Fitting a minibinder to a Nostoc peptidase domain

The surface this binder covered was a sheet of strands with exposed leucines and tyrosines, edged by charged side chains and a proline-bearing loop. It belongs to the target, a peptidase C-terminal archaeal/bacterial domain-containing protein from Nostoc. All structures and binding effects here came from computation, not experiment.

Target sequence: MNGQILQASLKNGDRTLPNNSYFHTYVFEGKAGQQITIEMDSQQIDPQLYLLLPSKERLITQNDDISPNNFNARLTVTLPENGVYYLLANTFEAGESGSYSLRAVVSHK

Starting binder, 80 residues: DNQLQKIAKEVIEEMKDFVEEVMGPEEEMSDEHEDVIQDKALEVIKENMRKAGMDSSNTEDKLALLVVVIPHFRRLYNKR

Co-folded model of the target and the binder:
């Protein structure tokens, strides 16, 4: 997770959200106070990132901008509690498909 | 799939007046606004799931609905 770049693709056949965007879910355990920075980059899709805490049924945060001319999504958050988190990666528009890269950096305070 | 899509649309419509009341004259949604809005959204989501005959305790479906509903309102109030 630290600094490694994951390569993946959203494509027809993947699950869709209720807005008809394809999505992937990445699951990780986190500790309260950890600072996480996640970047999703693509030349083919307009990426979106959401951080969820399933135990509280809460959307914690999402990427800090939505830019139609910048296919880059960045999410920075300090984790509020210990537990399992979902990182959800989808697209700004329904039906977008294509490759992306994902990188995460974790730091402690 | 189609059922969750219909629910998302219905929840957004039902929440419009509440979100306007919470925001008042403010143009940018704060953490405090969002906390109140998410609490209400979960209530409205569960009720609409029950009316549709779905399991309103299904966490995955509720989270999928939140990811559609909450950002919809954030986009209306965050002019970026």
């Amino acid at each position: 997770m630290n600094g490694q770049i994951l390569q993946a693709s959203l494509k027809n056949g993947d699950r869709t959200l209720p807005n008809n965007s394809y999505f992937h879910t990445y699951v990780f355990e986190g500790k309260a106070g950890q600072q996480i920075t996640i970047e999703m980059d693509s030349q083919q899709i307009d990426p979106q990132l959401y951080l969820l805490l399933p135990s509280k049924e809460r959307l914690i945060t999402q990427n800090d901008d939505i830019s139609p001319n910048n296919f880059n999504a960045r999410l920075t958050v300090t984790l509020p509690e210990n537990g399992v988190y979902y990182l959800l990666a989808n697209t700004f528009e329904a039906g977008e498909s294509g490759s992306y890269s994902l990188r995460a950096v974790v730091s402690h305070k | 799939d189609n059922q969750l899509q219909k629910i998302a649309k219905e929840v957004i419509e039902e929440m419009k007046d509440f979100v306007e009341e919470v925001m008042g004259p403010e143009e940018e949604m704060s953490d405090e606004h969002e906390d109140v809005i998410q609490d209400k959204a979960l209530e409205v989501i569960k009720e609409n799931m029950r009316k549709a005959g779905m399991d309103s305790s299904n966490t995955e479906d509720k989270l999928a609905l939140l990811v559609v509903v909450i950002p919809h309102f954030r986009r209306l109030y965050n002019k970026r």

At the start, the binder's first helix leaned on the target's P18, and its second met the target's R58 and L59. Its third lay across the target's Y50, L52 and Y86.

1. Q3L+K9N+A64N was predicted to be binding-neutral, so the starting design stayed. Binder positions 3 and 9 had no lasting hold on the target before or after. N64 added the target's L17 to the alanine's contact with P18, while the binder's E60 traded the target's Y86 for a salt bridge to R15. These shifts may have cancelled out.

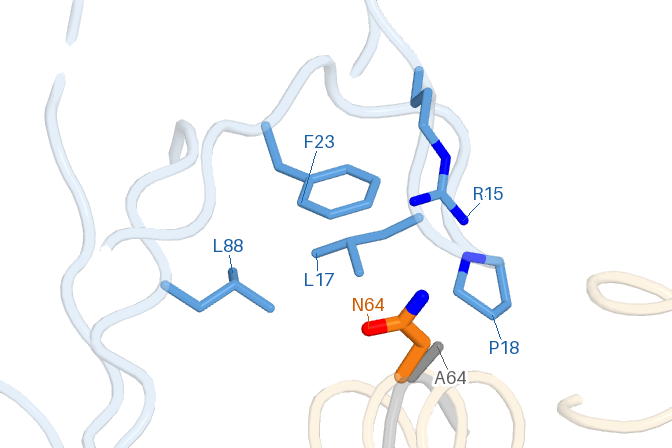
A64N near the target's L17 and P18, with the old side chain gray, the new one orange and target residues blue. Each close-up shows one of several predicted models, with close polar atoms joined by dashes; a bond that most other predictions lack is treated as absent in the text.

2. When T59K+L63I+R75F went into the binder, predicted affinity fell. The binder's T59 had hydrogen-bonded to the target's E57, but lysine only grazed it, despite the opposite charge. Branched I63 kept the target's L52, P54 and Y86 but also lost E57, and F75 found no partner. A looser grip around E57 may explain the decline.

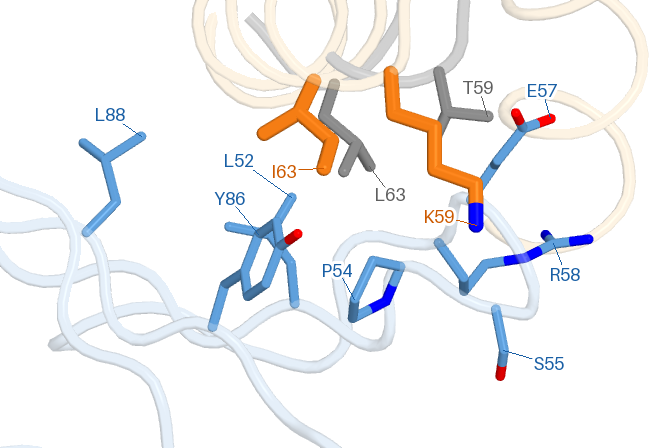
L63I and T59K beside the target's L52, P54, E57 and Y86.

3. With D1Q+L66A+V68Q in place, the binder was predicted to underperform the starting design. Its first residue stayed peripheral, and A66 gave up a faint contact with the target's E57. Q68 gained a hydrogen bond to the backbone of the target's N19, but the binder's D35 lost its salt bridge to R58. The new bond may not have repaid the cost of shielding a polar group from water.

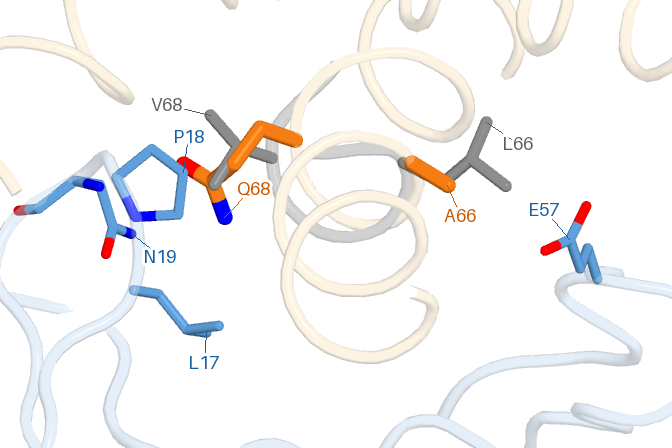
V68Q and L66A with the target's P18, N19 and E57.

4. Introducing D35W+V68H+P71F lowered the computed affinity. Tryptophan could not replace the binder's salt bridge from D35 to the target's R58. H68 kept the valine's loop contacts, while F71 left the target's Y50 and L59 for F92. Both the lost charge pair and the redirected side chain were plausible costs.

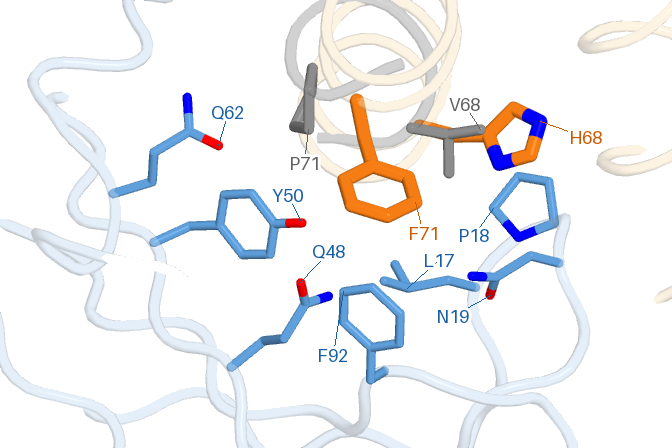
P71F and V68H among the target's P18, N19, Y50 and F92.

5. E34A+L42D+L65K was a large predicted loss for binding. A34 shed only a glancing contact with the target's L59. However, D42 put a negative charge beside the target's E57, and K65 abandoned the leucine's contact with P18. Charge repulsion on top of lost nonpolar contact was a likely explanation.

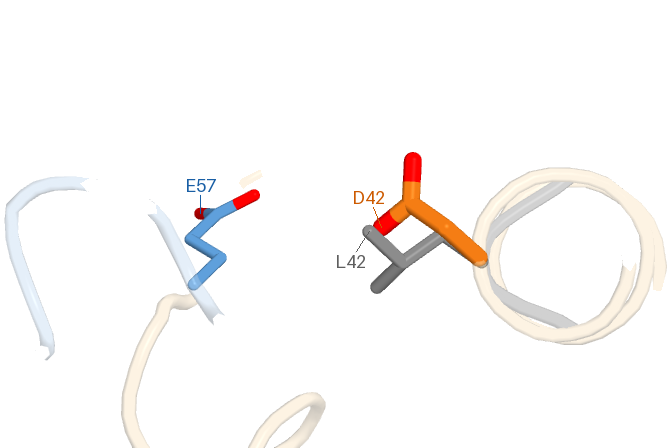
L42D next to the target's E57.

6. When the binder took E60D+L65K+V68M, its modelled affinity dropped. The shorter D60 lost the hydrogen bond to the target's Y86, and K65 again made a poor partner for the nonpolar ring of P18. M68 extended to the target's L17, but that did not rescue the combination.

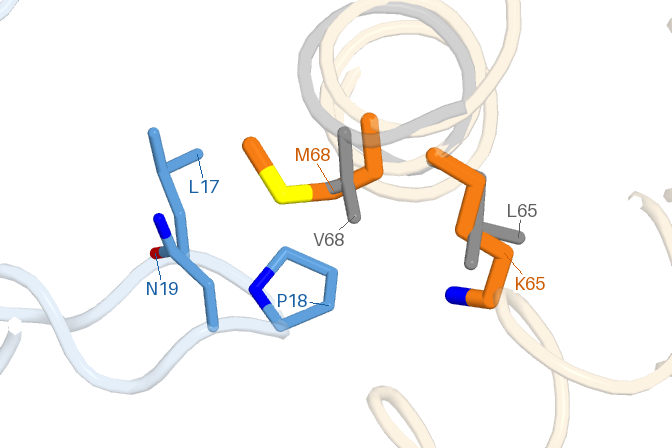
V68M and L65K along the target's L17, P18 and N19.

7. Carrying A8Y+L63F+R75F, the binder appeared weaker in prediction than the starting design. Y8 settled against the target's P18 while the binder's L4 lost it. F63 retained the leucine's partners, though the binder's nearby T59 let go of P54 and its hydrogen bond to E57. F75 again went unpaired. The added aromatic bulk may have displaced existing contacts.

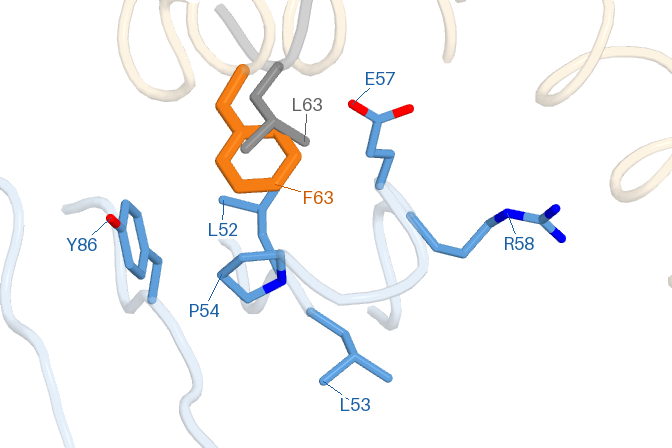
L63F against the target's L52, P54, E57 and Y86.

8. Introducing Q5K+L63A+L66A sharply reduced predicted affinity. K5 still met the target's P18, and binder position 66 remained marginal. The clearest change was at binder position 63, where leucine had spanned the target's L52, P54, E57 and Y86 but alanine reached only L52. That probably left a hydrophobic hollow underfilled.

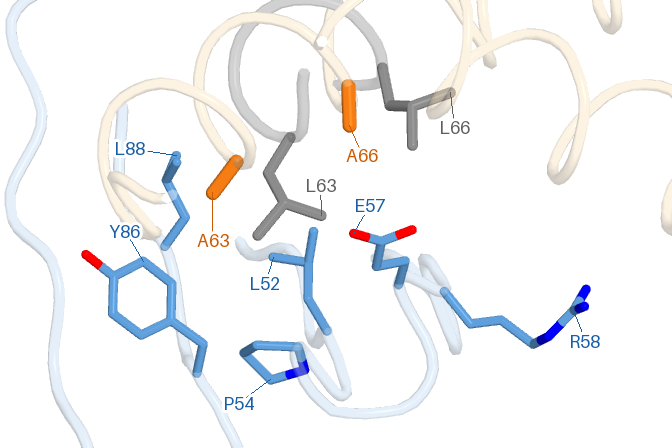
L63A and L66A facing the target's L52, P54, E57 and Y86.

9. Q5L+Q38V+V67M was a heavy loss for predicted binding. The complex could not be modelled reliably, so there were no new contacts to interpret. Valine could not have made the side-chain hydrogen bond from the binder's Q38 to the backbone of the target's L59. Methionine might also have crowded the target's Y50, L52 and L88, where the binder's V67 had sat.

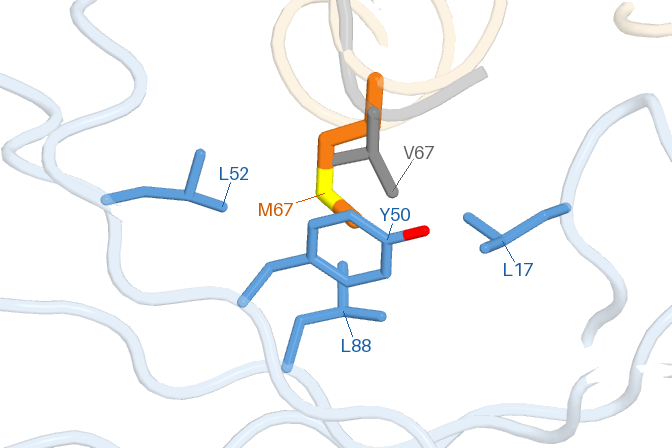
V67M with the target's Y50, L52 and L88.

10. When E34F+E60F+L65Y was put into the binder, predicted affinity held, and the starting design remained the best so far. F34 had no stable partner, and Y65 preserved contact with the target's P18. F60 exchanged a hydrogen bond to the target's Y86 for packing against both Y86 and F23, apparently a fair trade on this aromatic patch.

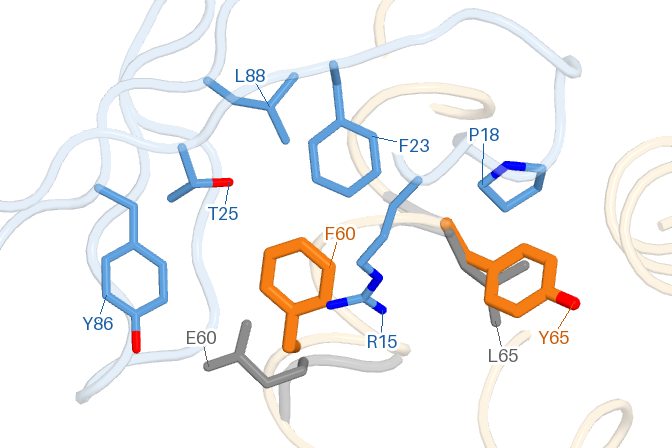
E60F and L65Y near the target's P18, F23 and Y86.

11. With L4H+A64N+P71D in place, the binder was predicted to outbind the starting design. H4 stayed on the target's P18, and N64 moved to L17 and F23. D71 replaced proline's nonpolar contacts with a hydrogen bond to the target's Y50, and removing a proline may also have relaxed the third helix. The binder's E60 and R75 gained polar links to the target's R15 and F92 backbone, respectively. A64N had appeared in a neutral variant, hinting that the other changes mattered, though none was isolated. All three were carried forward.

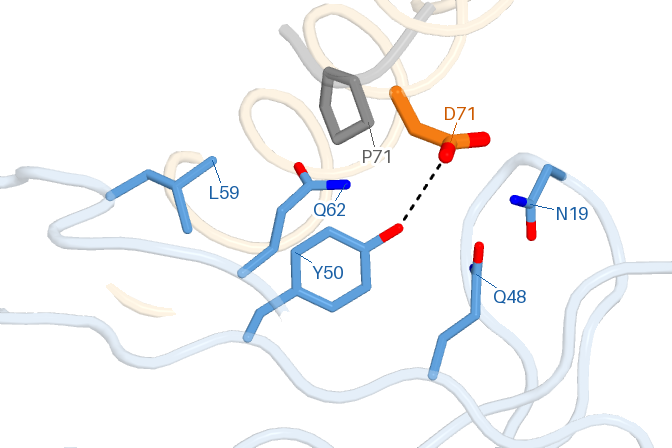
P71D beside the target's Y50 and L59.

12. Introducing Q38E+E60K+V67S lowered predicted affinity relative to this new best design. E38 kept the hydrogen bond to the target's L59 backbone and added a salt bridge to R58. But K60 broke the pairing with the target's R15, and small, polar S67 lost L52. Those costs seemed to outweigh the new bridge.

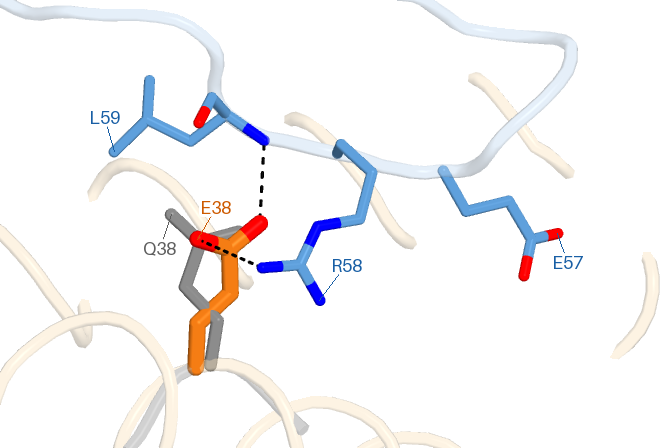
Q38E alongside the target's R58 and L59.

13. H4F+Q38Y+R75E was a major predicted loss. F4 still touched the target's P18, and Y38 still hydrogen-bonded to the L59 backbone. The binder's R75 had lain against the target's F92 and donated a hydrogen bond to its backbone, whereas glutamate only brushed it. This charge reversal was the leading suspect, though the contacts did not fully explain so large a drop.

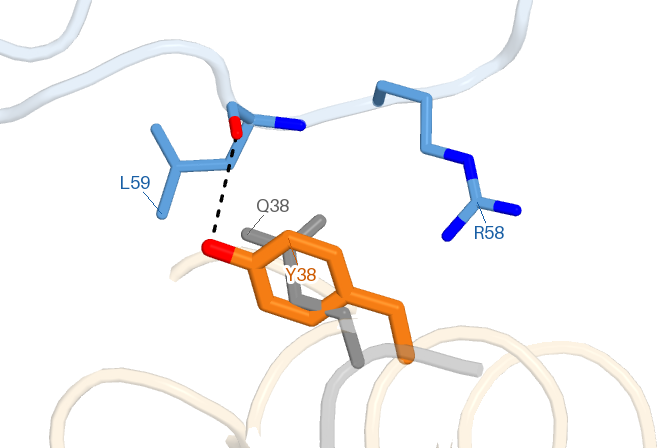
Q38Y by the target's R58 and L59.

14. When E34Q+L42M+D61L entered the binder, predicted affinity rose. Q34 hydrogen-bonded to the target's Q62, where glutamate had been idle. M42 kept contact with the target's E57, and the binder's K46 gained a salt bridge to it. Binder position 61 stayed off the interface. Shedding two acids may also have helped near the target's acidic residues. The three substitutions together became part of the best design so far.

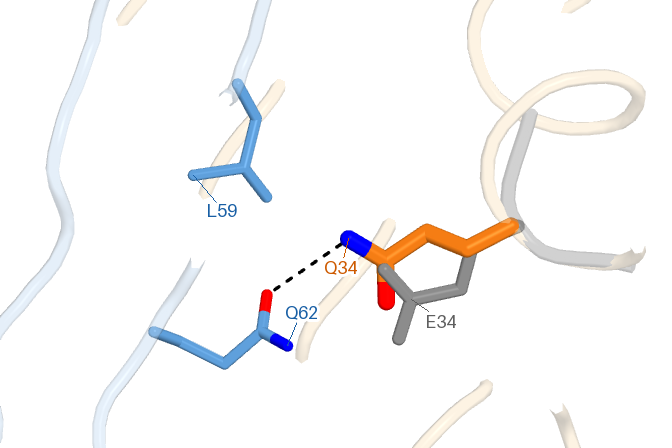
E34Q near the target's L59 and Q62.

15. With H4I+Q38M+R74N in place, the binder was expected to bind less well than the best design so far. I4 kept the target's P18, and N74 hydrogen-bonded to Q62. M38 lay against the target's R58 and L59 but lacked the glutamine's backbone hydrogen bond, while the binder's R75 lost its bond to Q48. Nonpolar contact seemed an inadequate replacement.

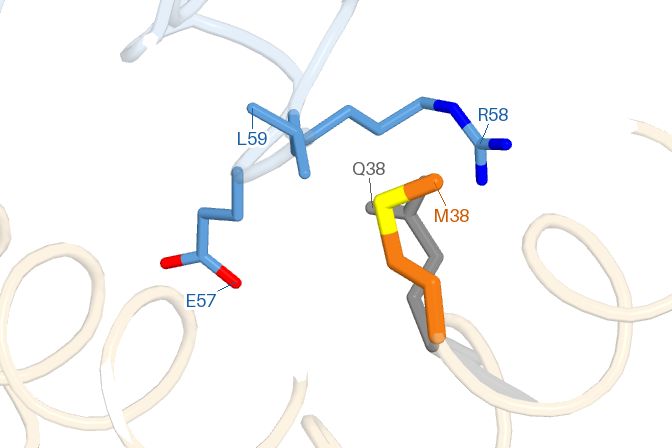
Q38M against the target's R58 and L59.

16. Introducing Q34K+L66R+R80Q greatly weakened predicted binding. K34 lost the hydrogen bond to the target's Q62. R66 bonded to the backbone of the target's E57 but gave up the leucine's packing with R58 and L59. At the binder's tail, R80 had paired with the target's D46 and D65 and rested on F92, and neutral glutamine kept none of this. Each of these losses could have contributed.

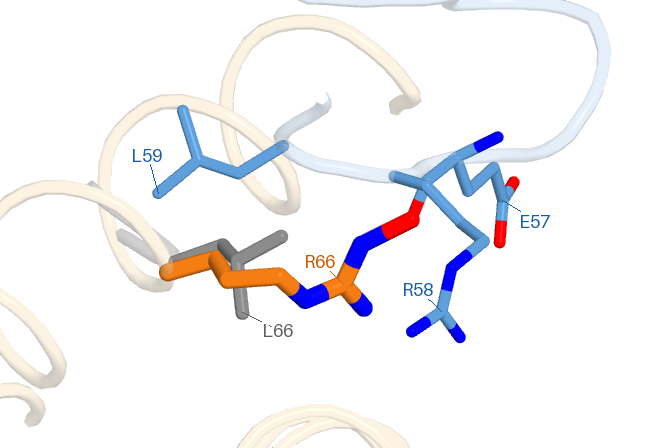
L66R with the target's E57, R58 and L59.

17. Q5M+D35Q+L63Q was a predicted loss for binding. M5 dropped a hydrogen bond to the target's N20, and Q35 reduced the salt bridge with R58 to a hydrogen bond. Q63 lost the target's E57 and placed a polar amide among L52, P54 and Y86, probably a poor match for that greasy site.

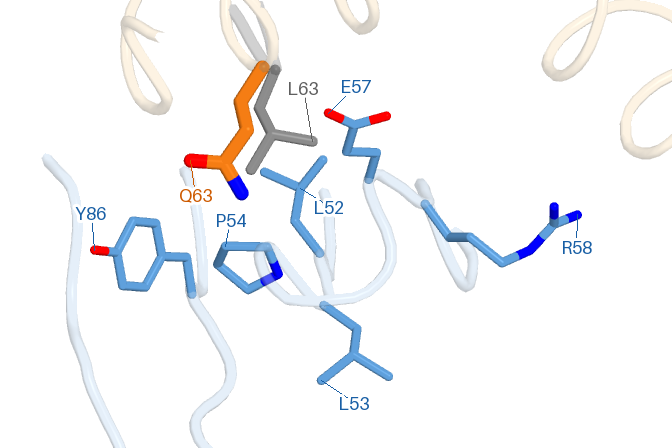
L63Q among the target's L52, P54, E57 and Y86.

The best design overall was variant 14, carrying L4H+E34Q+L42M+D61L+A64N+P71D. It was predicted to bind far better than the start, with a confidently modelled interface.

Final binder: DNQHQKIAKEVIEEMKDFVEEVMGPEEEMSDEHQDVIQDKAMEVIKENMRKAGMDSSNTELKLNLLVVVIDHFRRLYNKR

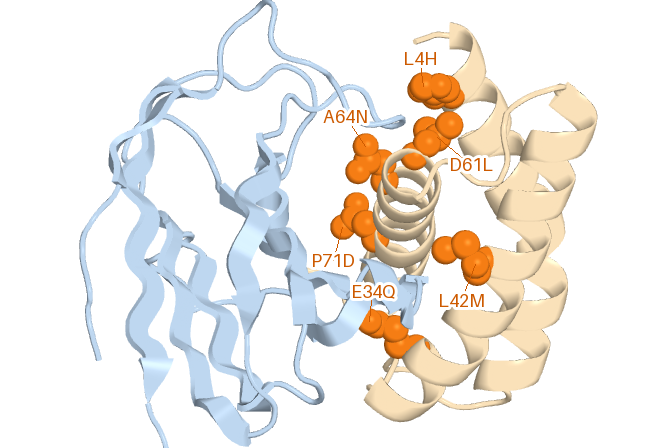
The final complex, with the target pale blue, the binder pale orange and side chains that differ from the start as orange spheres.

Because substitutions always came in groups, the lessons for individual positions are inferences. The predictions favored a nonpolar core on the binder's third helix: leucine at 63 against the target's L52, P54 and Y86, valine at 67 against Y50 and L52, and leucine at 66 against R58 and L59. The target's P18 loop suited an uncharged, largely nonpolar residue at binder position 65 and valine at 68.

Around that core, the predictions favored matched polar partners. These were the binder's D35 and D39 for the target's R58, K46 and K62 for E57, E60 for R15, and R80 for D46 and D65. Hydrogen bonds suited the binder's Q34 at the target's Q62, Q38 at the L59 backbone, D71 at Y50, and R75 at Q48 and F92. The predictions argued against small or polar residues in the core, an acid beside the target's E57, lysine beside its P18, and removing the binder's arginines at 75 and 80.